Designing a minibinder against a DUF192 domain-containing protein from Actinomycetota

Target sequence: MREVRIVNLTRDSVLAEKAAVAETPGSRRRGLLGTDCLETGGGLLILPCRQVHTFGMRYPIDVVFVDESWAVRRVSHNMKPGRLGALVLSSRAVIELPAGRAMDTQTQAGDILDALPVRGRR

Starting binder: MNFSTEDFKRAVEEAVEEYDLPKGTVDFFIEGNNIYLLIEDSDGEYYLVILSYENGEFEVKGVRKLSKKDAEYYKEIIESQ

Predicted starting complex, target first:
């Protein structure tokens, strides 16, 4: 899977230094299943995506929904395992982060995010 | 209650189209055989859709726009899940 750096342009902060990109049907269905945690600075960008679930997961996550303009439409903080999340009909993509990361970066609805190359060049 | 996420998404999309509802954020909770959909539009208005799920099929049982007081009631139920 390719990787991207997810930033919050509105807050001038970094949500993930190295997020994997799930953009195939198989990778979207698998998500974070089979993992014990997200690494520090890690995440998962799922696209296209309007809903996620945590059935079979072993740890909670933060879930950030963005529309076609990369505007945040919903933040689900500390989503526990075994849940079917909100369906965000305007969402184009979802970013899954370590629980607490969205709060730490003050990420909220209306913020503009971007996906950039890993390691800063460009 | 055992439905696929794909069937759930389709049922919600069909209800939104049939009842001309906003393409907003859909939170929900399940009570018995019913699924209560709370849909928030971009203006902060809320709509309730009640689906039943029986014999592998979804059926719309009710649709209404909510007052702010009623929206807070359903939001509290969802948040307590």
């Amino acid at each position: 899977m390719r990787e991207v750096r997810i930033v919050n342009l509105t807050r001038d902060s970094v949500l993930a230094e190295k997020a994997a990109v799930a953009e195939t049907p198989g990778s979207r269905r698998r998500g974070l299943l089979g993992t014990d945690c997200l690494e520090t600075g890690g995440g998962l960008l799922i696209l296209p995506c309007r809903q996620v679930h945590t059935f079979g997961m072993r740890y909670p996550i933060d879930v950030v929904f963005v529309d076609e303009s990369w505007a945040v439409r919903r933040v689900s903080h500390n989503m526990k395992p075994g849940r079917l999340g909100a369906l965000v009909l305007s969402s184009r993509a979802v970013i899954e982060l370590p629980a607490g990361r969205a709060m730490d970066t003050q990420t909220q609805a209306g913020d503009i995010l971007d996906a950039l190359p890993v390691r800063g060049r460009r | 209650m055992n439905f696929s996420t794909e069937d759930f998404k389709r049922a919600v999309e069909e209800a939104v189209e049939e009842y001309d509802l906003p393409k907003g954020t859909v939170d929900f909770f399940i009570e018995g055989n019913n699924i209560y959909l709370l849909i928030e539009d971009s203006d902060g208005e809320y709509y309730l859709v009640i689906l039943s799920y029986e014999n592998g099929e979804f059926e719309v049982k009710g649709v209404r726009k909510l007052s702010k007081k009623d929206a807070e009631y359903y939001k509290e139920i969802i948040e307590s899940q």

All structures and binding effects described here were predicted by computer rather than measured.

Variant 1. The predicted effect of V12G, in the binder's first helix, was much weaker binding than that of the starting design, which served as the reference. V12 had rested against target L87, and the variant could not be placed reliably on the target. Glycine has no side chain to cover a leucine and also destabilizes helices, so either cost could have been responsible.

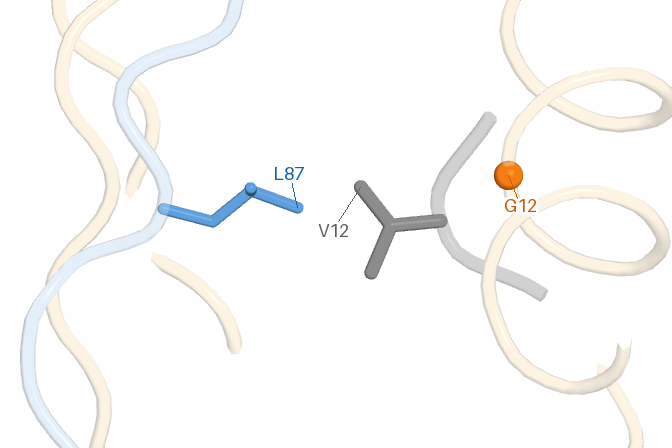
Close-up of V12G near target L87, with the old side chain in gray, the new one in orange and target residues in blue. These views use one predicted model apiece and draw its polar contacts as dashes; the text goes by what most predictions agree on, which may be fewer bonds.

Variant 2. Once F8T was made in the same helix, the predicted interaction was severely undermined. The ring of F8 had lain against target Q51, and no convincing complex emerged without it. Threonine is smaller, more polar and less suited to a helix, so it probably could not fill the same space.

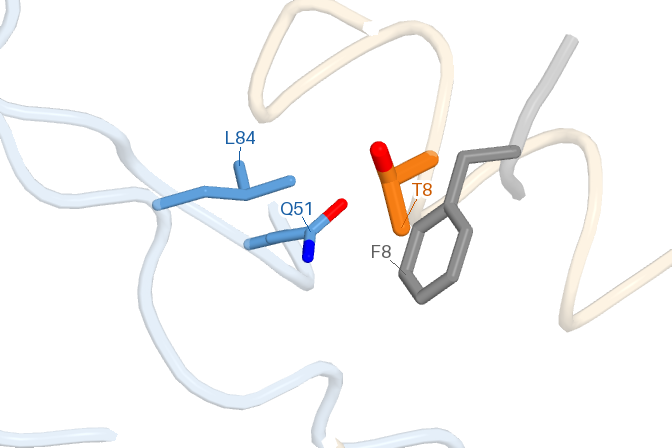
Close-up of F8T with target Q51 and L84.

Variant 3. When K23H was applied to a binder loop, predicted binding went down sharply. K23 had only grazed target L89 and S90, yet the variant had no dependable binding mode. Such light contact did not explain so large a loss.

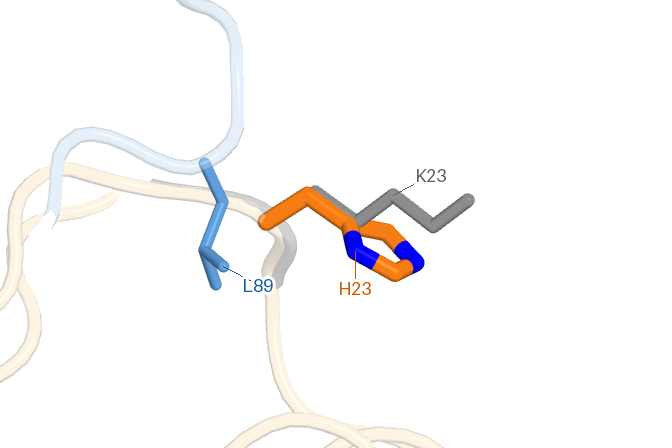
Close-up of K23H beside target L89.

Variant 4. The expected effect of combining F3L, F8L and E13R was far weaker binding, with the binder's placement left uncertain. Loop residue F3 had made no consistent target contact, while in the first helix F8 had touched target Q51 and E13 had formed a salt bridge with target R50. Putting a positive charge opposite R50 was a plausible cause, but the three mutations could not be separated here.

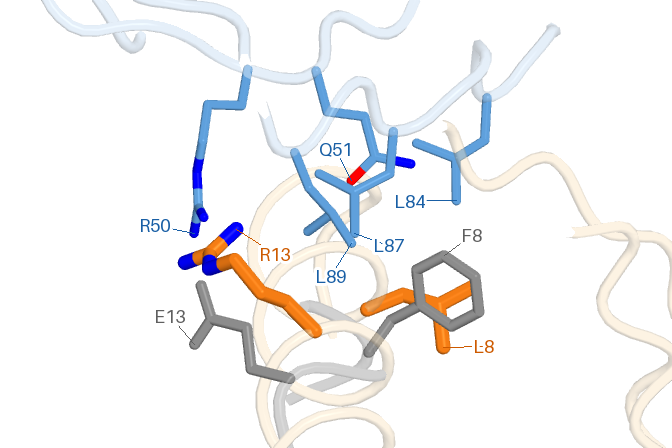
Close-up of E13R and F8L with target R50, Q51, L84, L87 and L89.

Variant 5. Once D27I was made in the binder's first strand, the modelled interaction was badly undermined. D27 had formed a salt bridge with target R74, and its replacement gave no credible docked structure. Isoleucine suits a strand well but offers an arginine neither charge nor hydrogen bonds, which suggested that pairing mattered more here than strand preference.

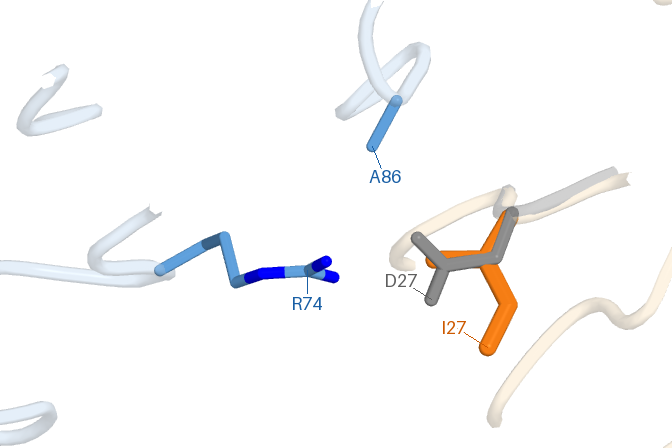
Close-up of D27I with target R74 and A86.

Variant 6. When V12I, E18K and Q81D were applied together, predicted binding went up, and this variant became the reference. I12 kept the contact that valine had made with target L87. Position 18, in the first helix, had no lasting target contact as either residue, and the binder's terminal D81 retained the backbone hydrogen bond that Q81 had made to target R83. The unchanged binder residue V16 gained a contact with target L89. The extra carbon of isoleucine may have improved the hydrophobic fit, but no single mutation could be credited.

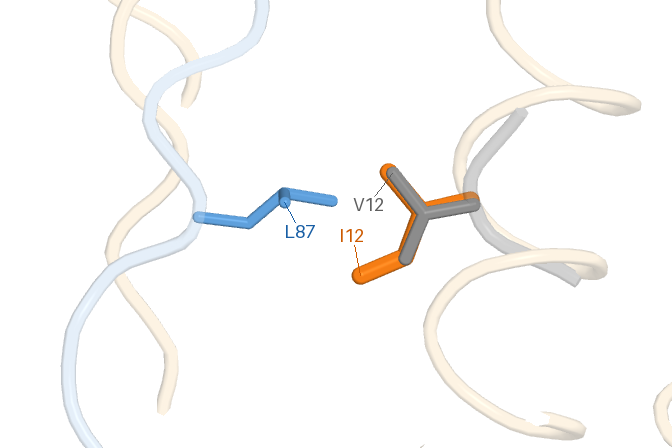
Close-up of V12I against target L87.

Variant 7. The computed effect of I12F was binding much weaker than that of the new reference. I12 had nestled against target L87, whereas the phenylalanine variant found no reliable position. Taken with the glycine result, this suggested a site with size limits in both directions: valine and isoleucine fitted, but a rigid aromatic ring was probably too bulky.

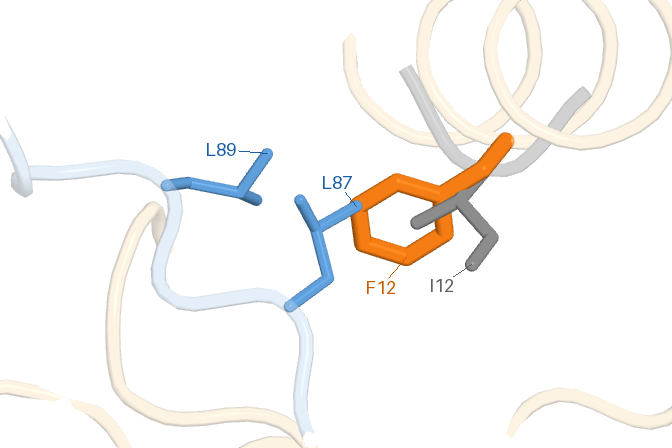
Close-up of I12F with target L87 and L89.

Variant 8. Once V16I was made in the first helix, the predicted interaction was greatly weakened. V16 had been in contact with target L89, and the variant yielded no trustworthy complex. The same small enlargement had been accommodated at position 12, so the space around position 16 may have been tighter.

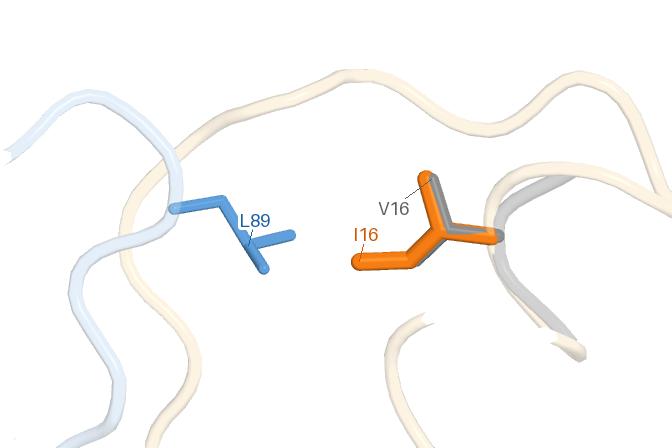
Close-up of V16I near target L89.

Variant 9. When K9I, K23F and G24N were applied, predicted binding dropped steeply, and no clear binding mode remained. In the reference, K9 in the first helix had leaned on target L87, K23 had brushed L89 and S90, and loop residue G24 had made a backbone-to-backbone hydrogen bond with L89. Any residue has the backbone atoms for that bond, but glycine may have allowed the loop shape needed to present them. Its role was not isolated.

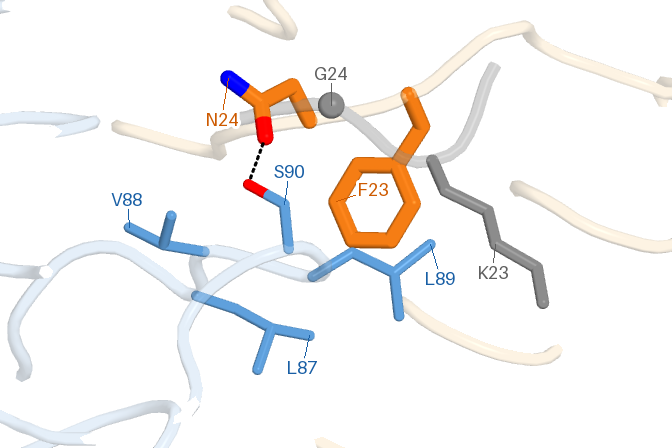
Close-up of G24N and K23F with target L87, V88, L89 and S90.

Variant 10. The predicted effect of D27S was a large loss of binding. The salt bridge to target R74 was no longer possible, and the binder's position became uncertain. Serine is polar but short and neutral. Since it fared poorly just as isoleucine had, the negative charge of aspartate seemed to be the important feature.

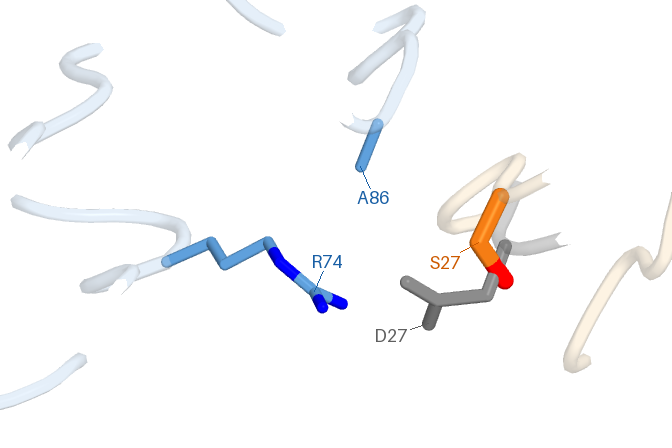
Close-up of D27S with target R74 and A86.

Variant 11. Once E13R was made on its own, the computed interaction was strongly undermined. E13 had been paired with target R50, and the arginine variant could not be docked with confidence. The charge reversal presumably turned attraction into repulsion. This mutation alone could have accounted for variant 4, so that result said little about F3L or F8L.

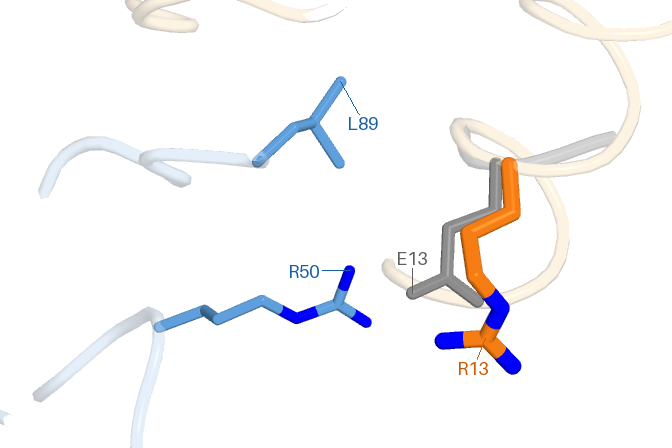
Close-up of E13R with target R50 and L89.

Variant 12. When K9S, G24I and D81S were applied, predicted binding fell a long way, leaving no well-defined complex. K9 had touched target L87, while G24 and D81 had made backbone hydrogen bonds to target L89 and R83, respectively. Branched isoleucine restricts the backbone far more than glycine does and may have distorted the loop, although the other mutations could also have contributed.

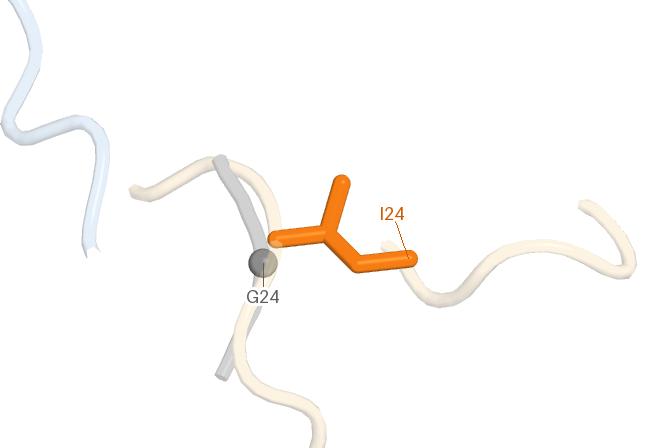
Close-up of G24I, with no target residue near enough to be drawn.

Variant 13. The expected effect of K23F alone was much weaker binding. Phenylalanine might have seemed a natural partner for target L89, which K23 had only skimmed along with S90, but no dependable placement resulted. As with histidine, the contacts offered little explanation; the loop may have needed lysine's flexibility or charge. This loss also meant that variant 9 could not be blamed on G24N.

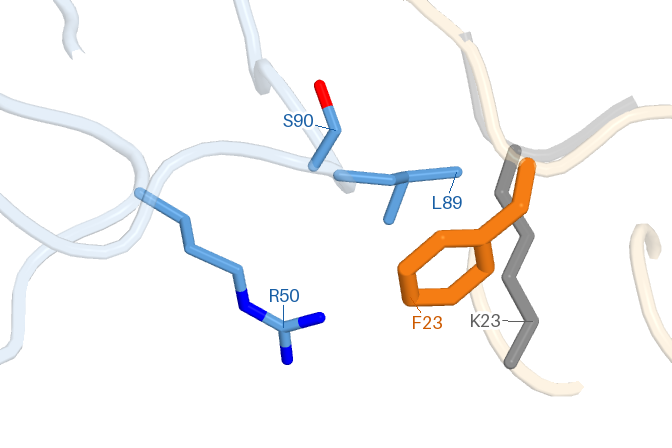
Close-up of K23F with target R50, L89 and S90.

Variant 14. Once T5A, E13D and K23Y were made, the predicted interaction was heavily undermined and the docking was unresolved. T5, in the first helix, had sat against target L84, E13 had paired with R50, and K23 had lain at the edge of L89 and S90. Alanine offers less surface than threonine, aspartate keeps glutamate's charge with less reach, and tyrosine put another ring at position 23. Any of these might have hurt.

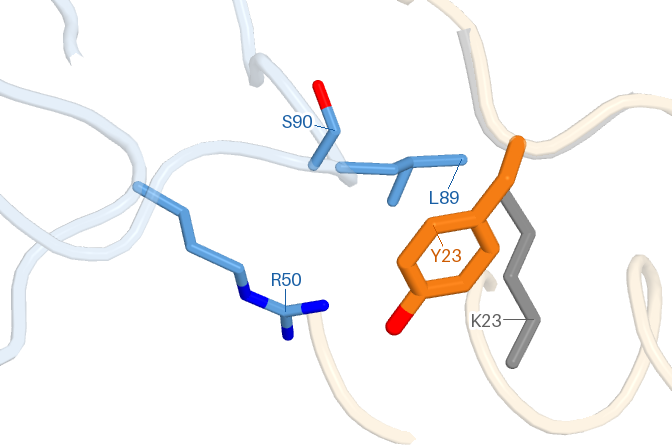
Close-up of K23Y with target R50, L89 and S90.

Variant 15. When K9I, K23F and D81Q were applied, predicted binding went far down. The reference contacts of K9 with target L87, K23 with L89 and S90, and D81 with R83 gave way to an uncertain arrangement. Because K23F had been so damaging alone, little could be concluded about isoleucine at position 9 or the return to glutamine at position 81.

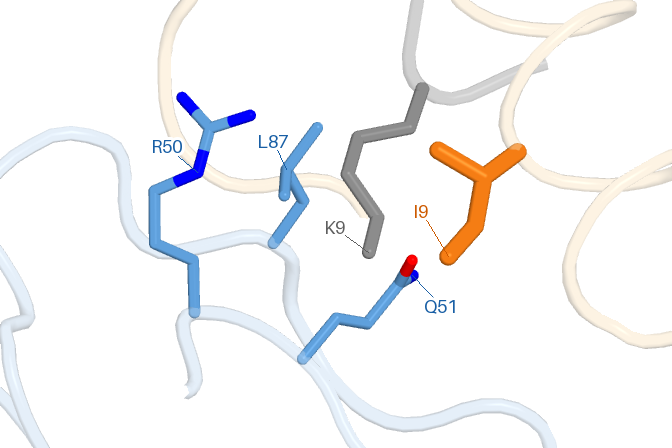
Close-up of K9I with target R50, Q51 and L87.

Variant 16. The predicted effect of K9N was stronger binding, and the mutation was carried forward into the reference. Like lysine, asparagine lay against target L87, but it also formed a hydrogen bond to target Q51. Its short amide can both donate and accept hydrogen bonds, making it a good partner for glutamine. Removing a positive charge near target R50 may have helped as well.

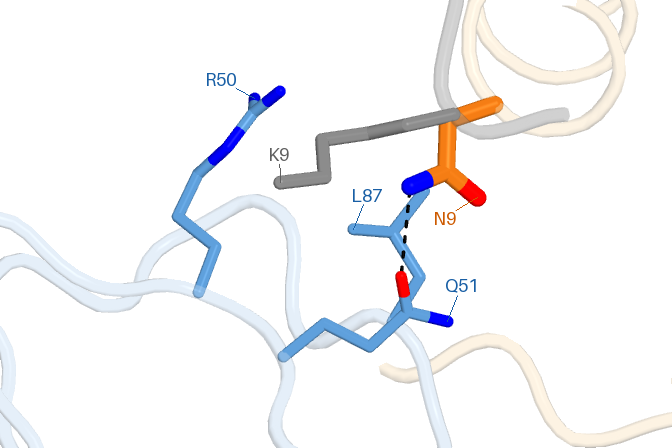
Close-up of K9N with target R50, Q51 and L87.

Variant 17. Once I12M, P22D and T25Q were made, the modelled interaction was much poorer, with no reliable bound structure. I12 had pressed against target L87, loop residue P22 had grazed L89, and T25 in the first strand had lightly touched R73, R74 and A86 through V88. Losing a branched hydrophobe, a loop-stiffening proline or a strand-favoring threonine could each have disturbed the fit, and their effects were not separated.

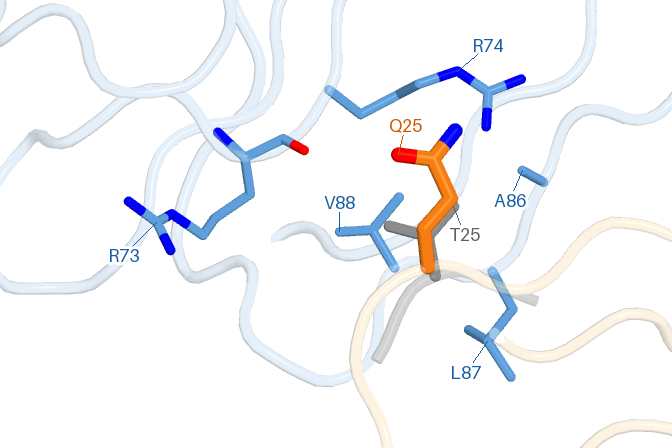
Close-up of T25Q with target R73, R74, A86, L87 and V88.

The best design overall was variant 16, which carried K9N, V12I, E18K and Q81D. It had a confidently modelled interface and was predicted to bind far better than the starting design.

Final binder: MNFSTEDFNRAIEEAVEKYDLPKGTVDFFIEGNNIYLLIEDSDGEYYLVILSYENGEFEVKGVRKLSKKDAEYYKEIIESD

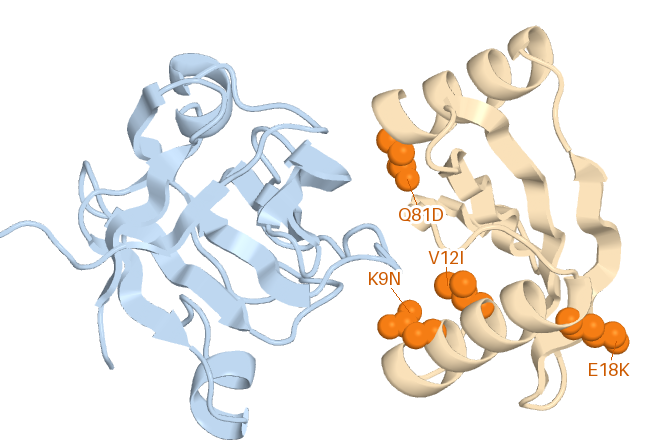
The final complex, with the target in pale blue, the binder in pale orange and the side chains that differ from the start as orange spheres.

The predictions favored a binder that covered the target's loop leucines while pairing with their backbone. Binder T5 and F28 met target L84, I12 and V26 met L87, and K23 and V26 met L89. The backbones of G24 and V26 hydrogen-bonded to L89 and L87, respectively. Around this patch, the predictions favored acidic side chains at binder positions 13 and 27, opposite target R50 and R74, and asparagine at position 9, opposite Q51.

Position 12 was best served by a medium, branched hydrophobe, and the predictions argued against glycine or phenylalanine there. They also disfavored threonine in place of F8, enlarging V16, rings in place of K23, reversing the charge of E13 and neutralizing D27. Keeping G24 appeared prudent, although it was only ever changed alongside other residues.